# Editing a minibinder against a DUF1540 protein

The target is a DUF1540 domain-containing protein from Cellulosilyticum, or possibly one domain of it.

Target sequence: MPQLRCSAQNCAHNSEQCCCRGEIKVAGNEAQHSENTFCSNFYEDQGGARNAVSQEPTVQMNVGCEATNCTHNNNCNCAADSIDVSGYNACNCDDTCCSSFYPK

Starting binder sequence: SYEEYDRIFREELRRLITALINAESDEEVKRIARELSEVLRAMRASGTPWALRIRRRIKRVMIEYPLNGVKLEPLKEGLRRVLAEVNN

This is the structural model for those sequences.
Amino acid sequence: MPQLRCSAQNCAHNSEQCCCRGEIKVAGNEAQHSENTFCSNFYEDQGGARNAVSQEPTVQMNVGCEATNCTHNNNCNCAADSIDVSGYNACNCDDTCCSSFYPK
Amino acid sequence: SYEEYDRIFREELRRLITALINAESDEEVKRIARELSEVLRAMRASGTPWALRIRRRIKRVMIEYPLNGVKLEPLKEGLRRVLAEVNN
Repeated sequence: MPQLRCSAQNCAHNSEQCCCRGEIKVAGNEAQHSENTFCSNFYEDQGGARNAVSQEPTVQMNVGCEATNCTHNNNCNCAADSIDVSGYNACNCDDTCCSSFYPK
Repeated sequence: SYEEYDRIFREELRRLITALINAESDEEVKRIARELSEVLRAMRASGTPWALRIRRRIKRVMIEYPLNGVKLEPLKEGLRRVLAEVNN
């Protein structure tokens, strides 16, 4: 289970660049570039309640991943020790990406 | 035609990227970024080689730095470089 850092601070699940979900799914079937991947669980924070729970940097979580062309993908799960999800200015999930994607 | 879609996207991108570079308030930035996000979504759906390539370049710029942060100038420089390619 990788450690997750996420810069999508507009996401309702984000707290101090950590994710308050217990798991996420990275989409991007047939991705050839990091920019072809995205976090399918992104949900824009529109001023409502946010999750108050933050994850410590060493807290690991389940990461499902459809990007089978990534070297870290093992049977549609991420086997990396840590990953970064980027999306500083995201308005929807397509605006995020897995910055740790590395093609086979 | 696919060429007509790329022409429409090019016009929208010129307007939105220029506006984003020149934005002066957080509210204006958020509004423009949302419009840009919708255009990028349409470009992904159109699937043309030009649209997919330019979408990737814009996405790369938009994910690296917050528009309302201390590193705003590198983001704007990235946007200017994309704008030059859109105008090409």

Every structure and binding effect described here is a computational prediction, not a measurement.

## Round 1: L67P

Binder L67, in helix 3, rests against target N89 and hydrogen-bonds to it through the backbone. Proline here is predicted to diminish binding sharply.

P67 only grazes target N89, and binder M62 and S37 also lose hydrogen bonds, despite new contacts at target F38 and D94. Proline has no amide hydrogen and restricts the backbone, which probably distorts this end of the helix.

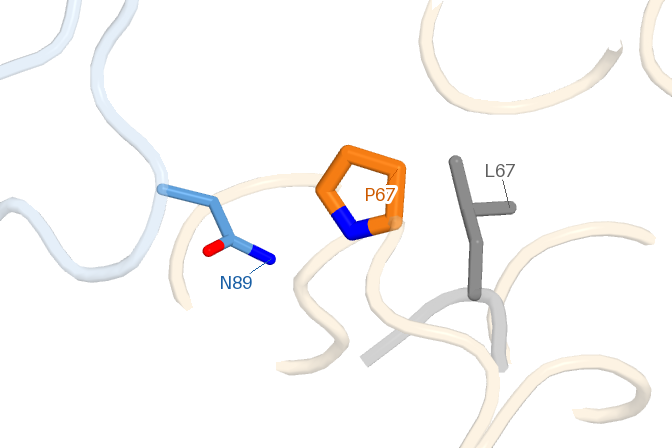
L67P near target N89, with the old binder laid onto the new pose; the old side chain is gray, the new one orange and the target blue. In every panel, a dashed line is a polar contact in that particular model; the text counts only contacts that most of the models share.

## Round 2: R55L/L67N

In helix 3, binder R55 lies at the fringe of target E35 and D94, while binder L67 holds target N89. The pair of edits is expected to reduce affinity.

L55 makes no lasting contact. N67 still touches and hydrogen-bonds to target N89, and binder R41 gains contact with target N92. Removing a positive charge near acidic residues may be the cost, but the edits cannot be separated.

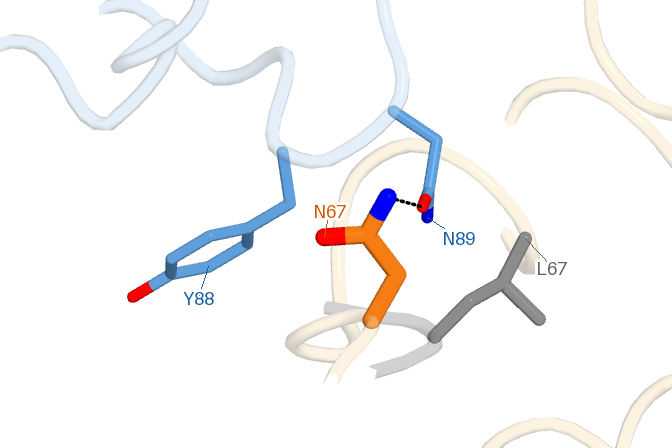
L67N beside target Y88 and N89.

## Round 3: M62F/L67Y

Binder M62 and L67, both in helix 3, each meet target N89 through packing and a backbone hydrogen bond. Making both aromatic is predicted to diminish binding.

Y67 keeps its hold on target N89, but F62 disengages. Binder Y65 also loses its bond to that asparagine, and binder I63 leaves target G87. One or both rings may be too bulky for this arrangement.

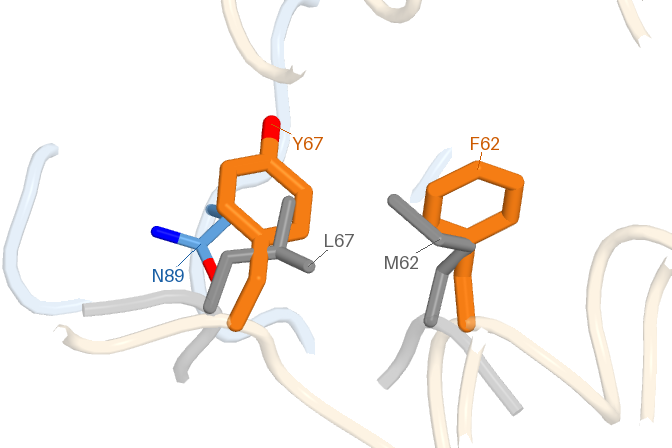
M62F and L67Y around target N89.

## Round 4: M62S

This edit changes only binder M62, which lies against target N89. The expected effect is reduced affinity.

S62 merely brushes target Y88 and N89, and binder I63 again loses target G87. Serine is probably too short to replace the packing that methionine supplies in this pose.

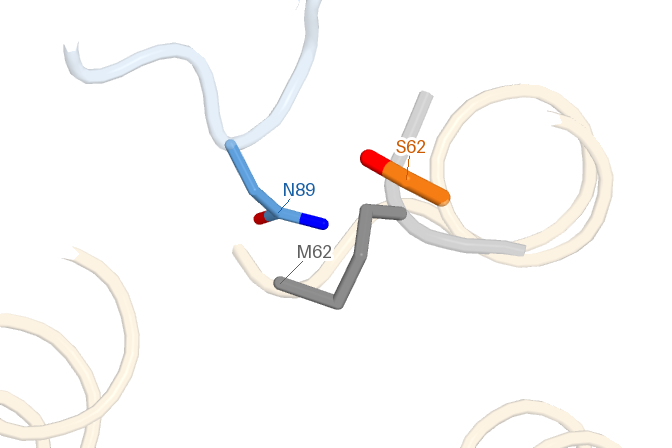
M62S next to target N89.

## Round 5: R56L

Binder R56, in helix 3, lies across target H33 and E35. Replacing it with leucine is predicted to diminish binding.

L56 reaches target E35 but not H33, while binder R44 adds packing against target D94. Shorter reach and the loss of positive charge beside a glutamate are both plausible causes.

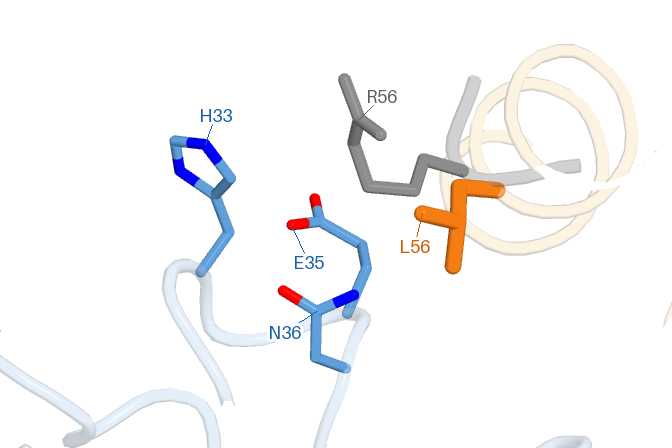
R56L with target H33, E35 and N36.

## Round 6: S37N

Binder S37, in helix 2, sits against target C91 and hydrogen-bonds to target N92 and D95. Asparagine is expected to reduce affinity greatly.

The variant has no reliable modelled placement, so its contacts are unknown. Asparagine can also hydrogen-bond, which suggests that the difficulty is its size or geometry in a snug polar site.

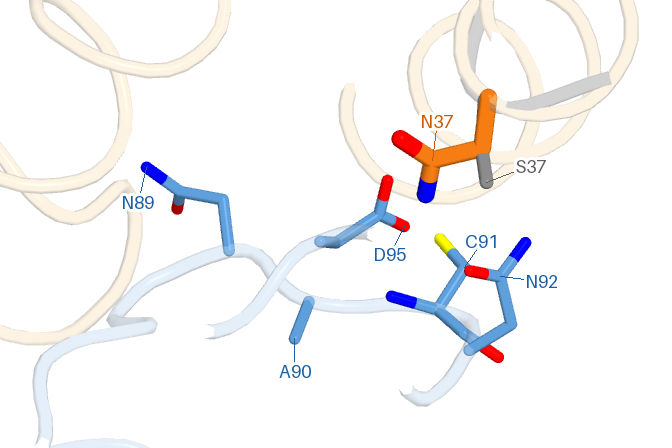
S37N laid onto the parent's pose, near target C91, N92 and D95.

## Round 7: Y65T

Binder Y65, in helix 3, hydrogen-bonds to target N89 through its backbone. Threonine leaves predicted binding about the same, and the parent sequence is retained.

T65 makes the same bond. Because the contact uses the main chain, the side chain seems to matter little in this pose.

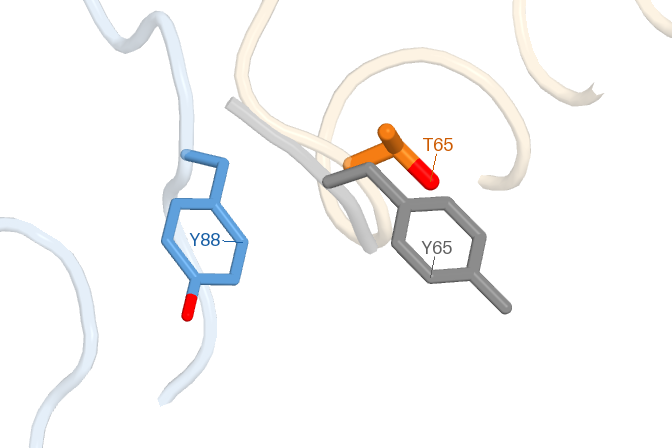
Y65T beside target Y88.

## Round 8: R56Y

Tyrosine replaces binder R56 where it covers target H33 and E35. This is predicted to diminish binding substantially.

Y56 touches both target residues, although binder I63 loses target G87. Contacts alone hardly explain so large a drop. Tyrosine and leucine both remove a positive charge, so attraction to target E35 is a likely part of arginine's value.

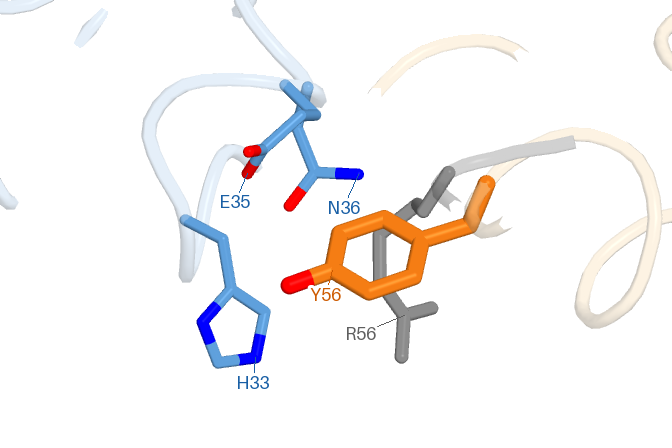
R56Y with target H33, E35 and N36.

## Round 9: P66I

Binder P66, late in helix 3, leans on target Y88. A large reduction in affinity is expected with isoleucine.

The modelled complex is too uncertain for contacts to be read. A bulky side chain that branches next to the backbone may fit poorly so close to the target's ring.

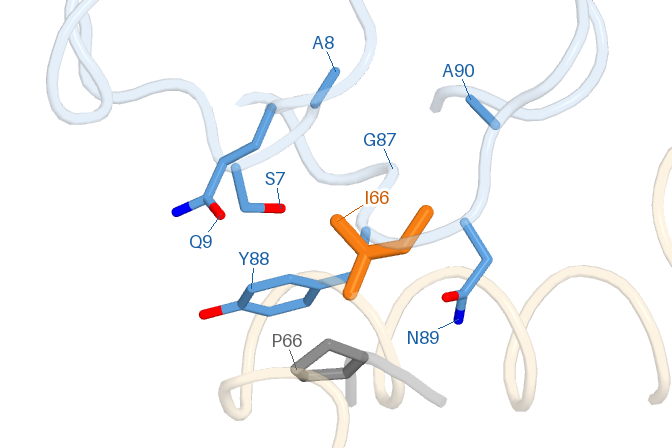
P66I laid onto the parent's pose, near target G87, Y88 and N89.

## Round 10: R44Y/K59R

Binder R44, in helix 2, forms a salt bridge with target D94. Binder K59, in helix 3, hydrogen-bonds to the backbone of target E35, T37, D94 and T96, and touches target E35, D95 and C97. Together the edits are predicted to diminish binding severely.

No dependable pose emerges. Arginine's broad, flat tip may not fit where lysine's compact ammonium group does, and tyrosine cannot keep the salt bridge. Either edit could be responsible.

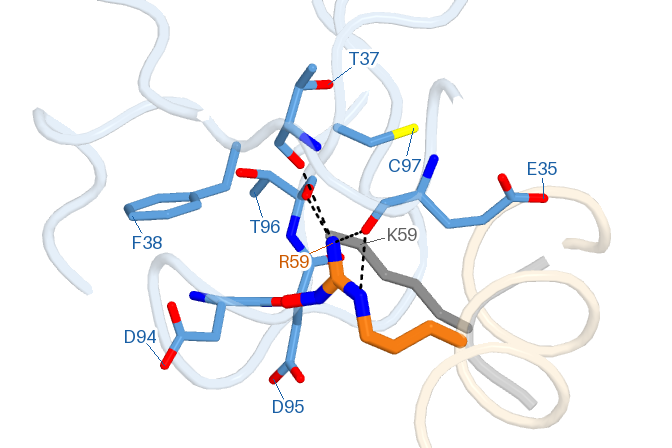
K59R among target E35, T37, D94, D95 and T96.

## Round 11: P66G/L67K

Binder P66 and L67 contact target Y88 and N89, respectively. The double edit is expected to enhance affinity, and the variant becomes the parent sequence.

The new residues make only glancing contacts, G66 with target Y88 and K67 with target S86 and S99. Elsewhere, binder D26 now touches and hydrogen-bonds to target Y88, and binder R44 adds packing against target D94. Binder M62 releases target N89, and binder I63 releases target G87. The gain seems indirect: the end of helix 3 may rearrange and let helix 2 reach the target's tyrosine. Neither edit can be credited alone.

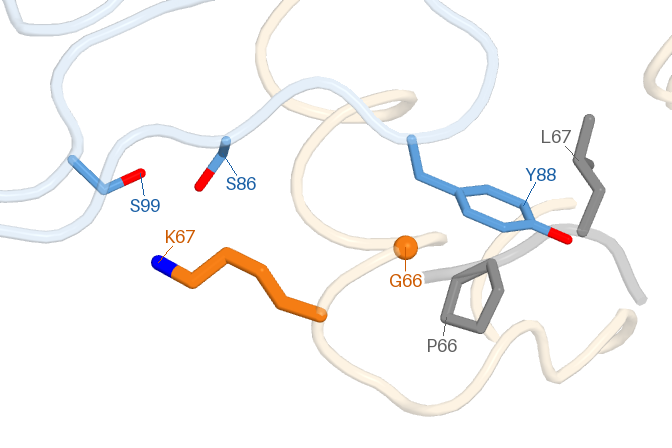
P66G and L67K near target S86, Y88 and S99, with the old binder laid onto the new pose.

## Round 12: Y65I

In the new parent sequence, binder Y65 rests against target Y88. Isoleucine is predicted to diminish binding.

I65 has no persistent target contact, and binder D26 loses its hold on target Y88. The binder's tyrosine, dispensable in round 7, now appears to help position the target's ring.

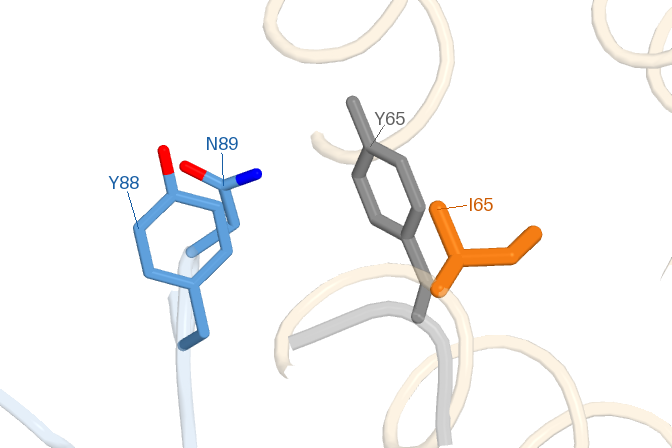
Y65I near target Y88 and N89.

## Round 13: R34W

Binder R34, in helix 2, makes a salt bridge with target E44 and touches target C91. Tryptophan is expected to reduce affinity markedly.

W34 still meets target C91, but a neutral ring cannot pair with the glutamate's charge. The missing salt bridge is the likeliest cause.

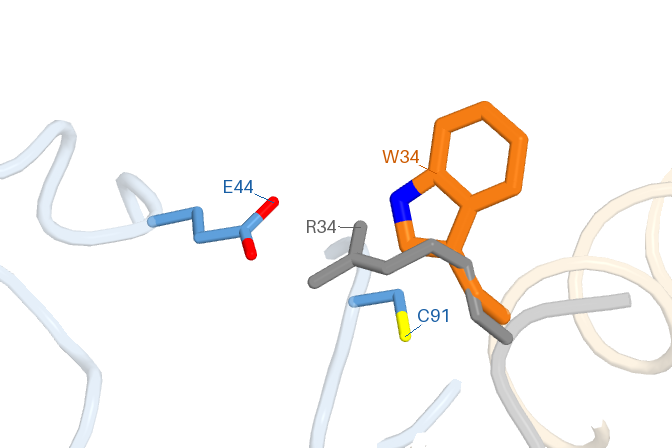
R34W with target E44 and C91.

## Round 14: S37A/K59G

Binder S37 hydrogen-bonds to target N92 and D95, and binder K59 to the target backbone at E35, T37, D94 and T96. Trimming both is predicted to diminish binding steeply.

The variant cannot be placed with confidence. Alanine lacks the hydroxyl, and glycine removes the ammonium group and may loosen helix 3. Lost polar anchoring is a likely explanation, though each edit's share is unknown.

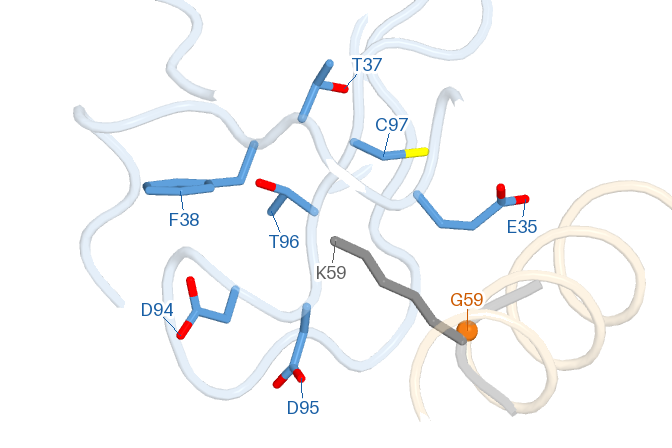
K59G laid onto the parent's pose, among target E35, T37, D94 and T96.

## Round 15: R44H/I63M

Binder R44 pairs with target D94, while binder I63, in helix 3, sits against target S86 and C97. Reduced affinity is expected from this combination.

H44 touches target D94 with a hydrogen bond in place of the salt bridge, and M63 keeps isoleucine's partners. Binder R55 gains a salt bridge to target D94. Histidine's mostly neutral state or methionine's flexibility could account for the decline.

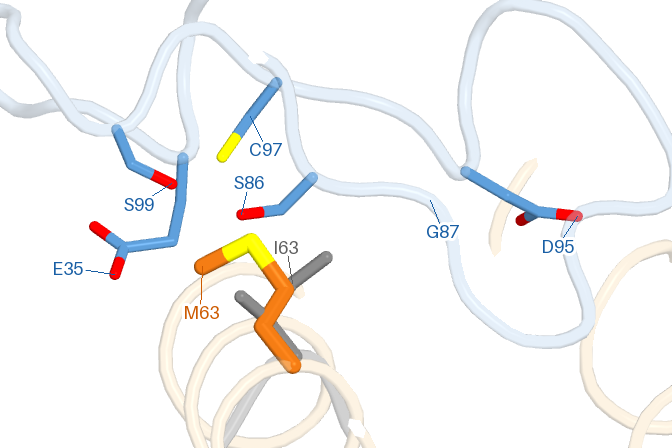
I63M near target S86, G87 and C97.

## Round 16: Y65M

Methionine replaces binder Y65 at its contact with target Y88. The edit is predicted to diminish binding strongly.

As with isoleucine, both position 65 and binder D26 lose target Y88, supporting a role for the aromatic ring in this pose. The contacts do not explain why methionine costs more.

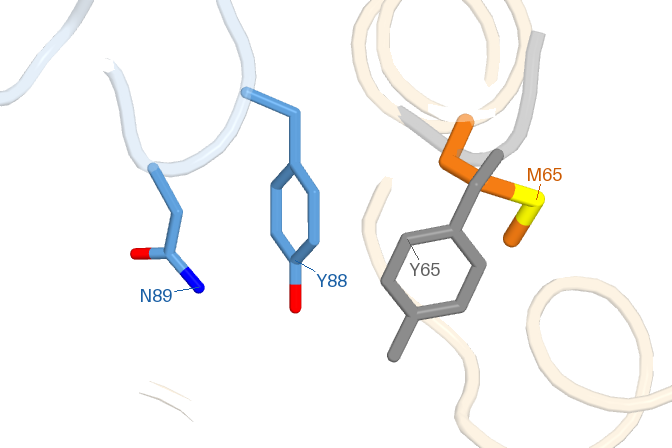
Y65M near target Y88 and N89.

## Round 17: R44K

Binder R44 lies against target D94 and forms a salt bridge with it. Lysine is predicted to boost binding, so the edit joins the parent sequence.

K44 preserves both interactions, leaving the gain unexplained by contacts. The shorter side chain may present its charge at a more comfortable distance.

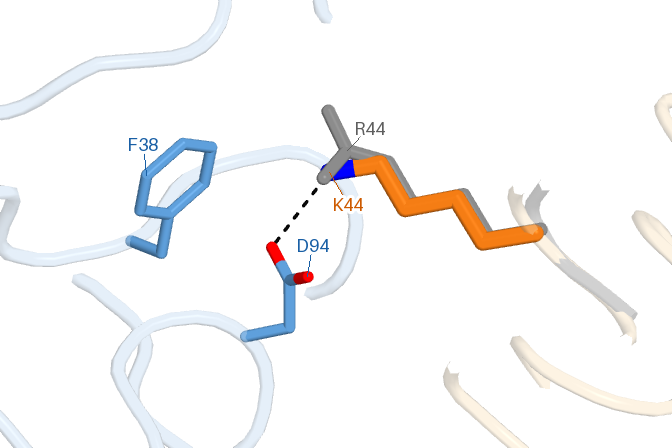
R44K beside target F38 and D94.

## Round 18: Y5L/V70A

Binder Y5, in helix 1, has no regular target contact, while binder V70, in a loop, touches target Y88. Expected affinity is essentially unchanged, and neither edit is carried forward.

L5 stays off the interface and A70 still reaches target Y88, suggesting that this contact does not need valine's full bulk.

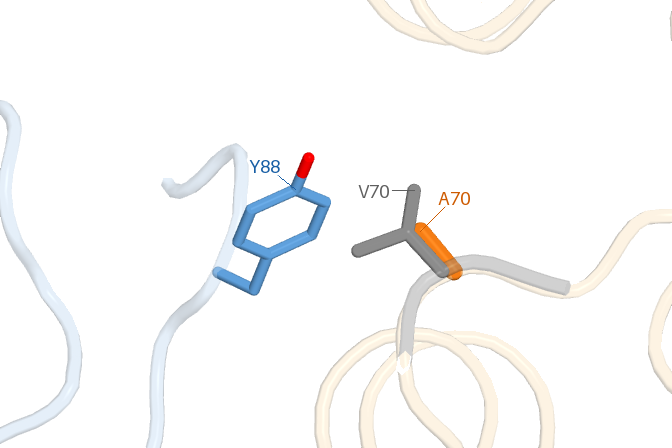
V70A beside target Y88.

## The resulting design

The best design is the round 17 variant, carrying R44K/P66G/L67K. It is predicted to bind far better than the starting design, with a confidently modelled interface.

Final binder sequence: SYEEYDRIFREELRRLITALINAESDEEVKRIARELSEVLRAMKASGTPWALRIRRRIKRVMIEYGKNGVKLEPLKEGLRRVLAEVNN

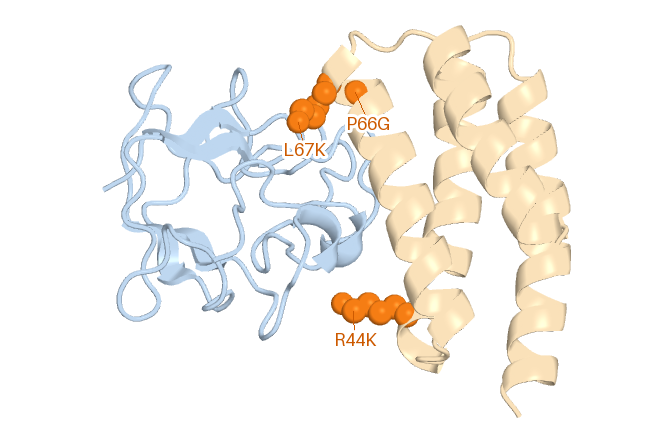
The whole final complex, with the target pale blue, the binder pale orange and the side chains that differ from the start as orange spheres.

## What this target wants from a binder

The predictions favor positive side chains facing the target's acidic residues: binder R34 at target E44, binder K44 at target D94, and binder R56 and R60 at target E35. Lysine is preferred to arginine at position 44, while R60 is untested.

They also favor closely fitted polar groups, with a small serine at binder position 37 for target N92 and D95, and lysine at binder position 59 for the target's backbone. The case for K59 rests on its contacts and on paired edits, as does the case for the hydrophobic binder I63 against target S86 and C97.

Around target Y88, the favored binder combines G66 and K67 with an aromatic Y65 and a hydrogen-bonding D26, while its K30 and V70 add packing. A position's tolerance can change with the pose, as binder Y65 shows.

On the binder, the predictions argue against neutral replacements at 34 and 56, a larger residue at 37, serine at 62, isoleucine at 66, proline at 67, and removing the ring at 65 once it engages target Y88.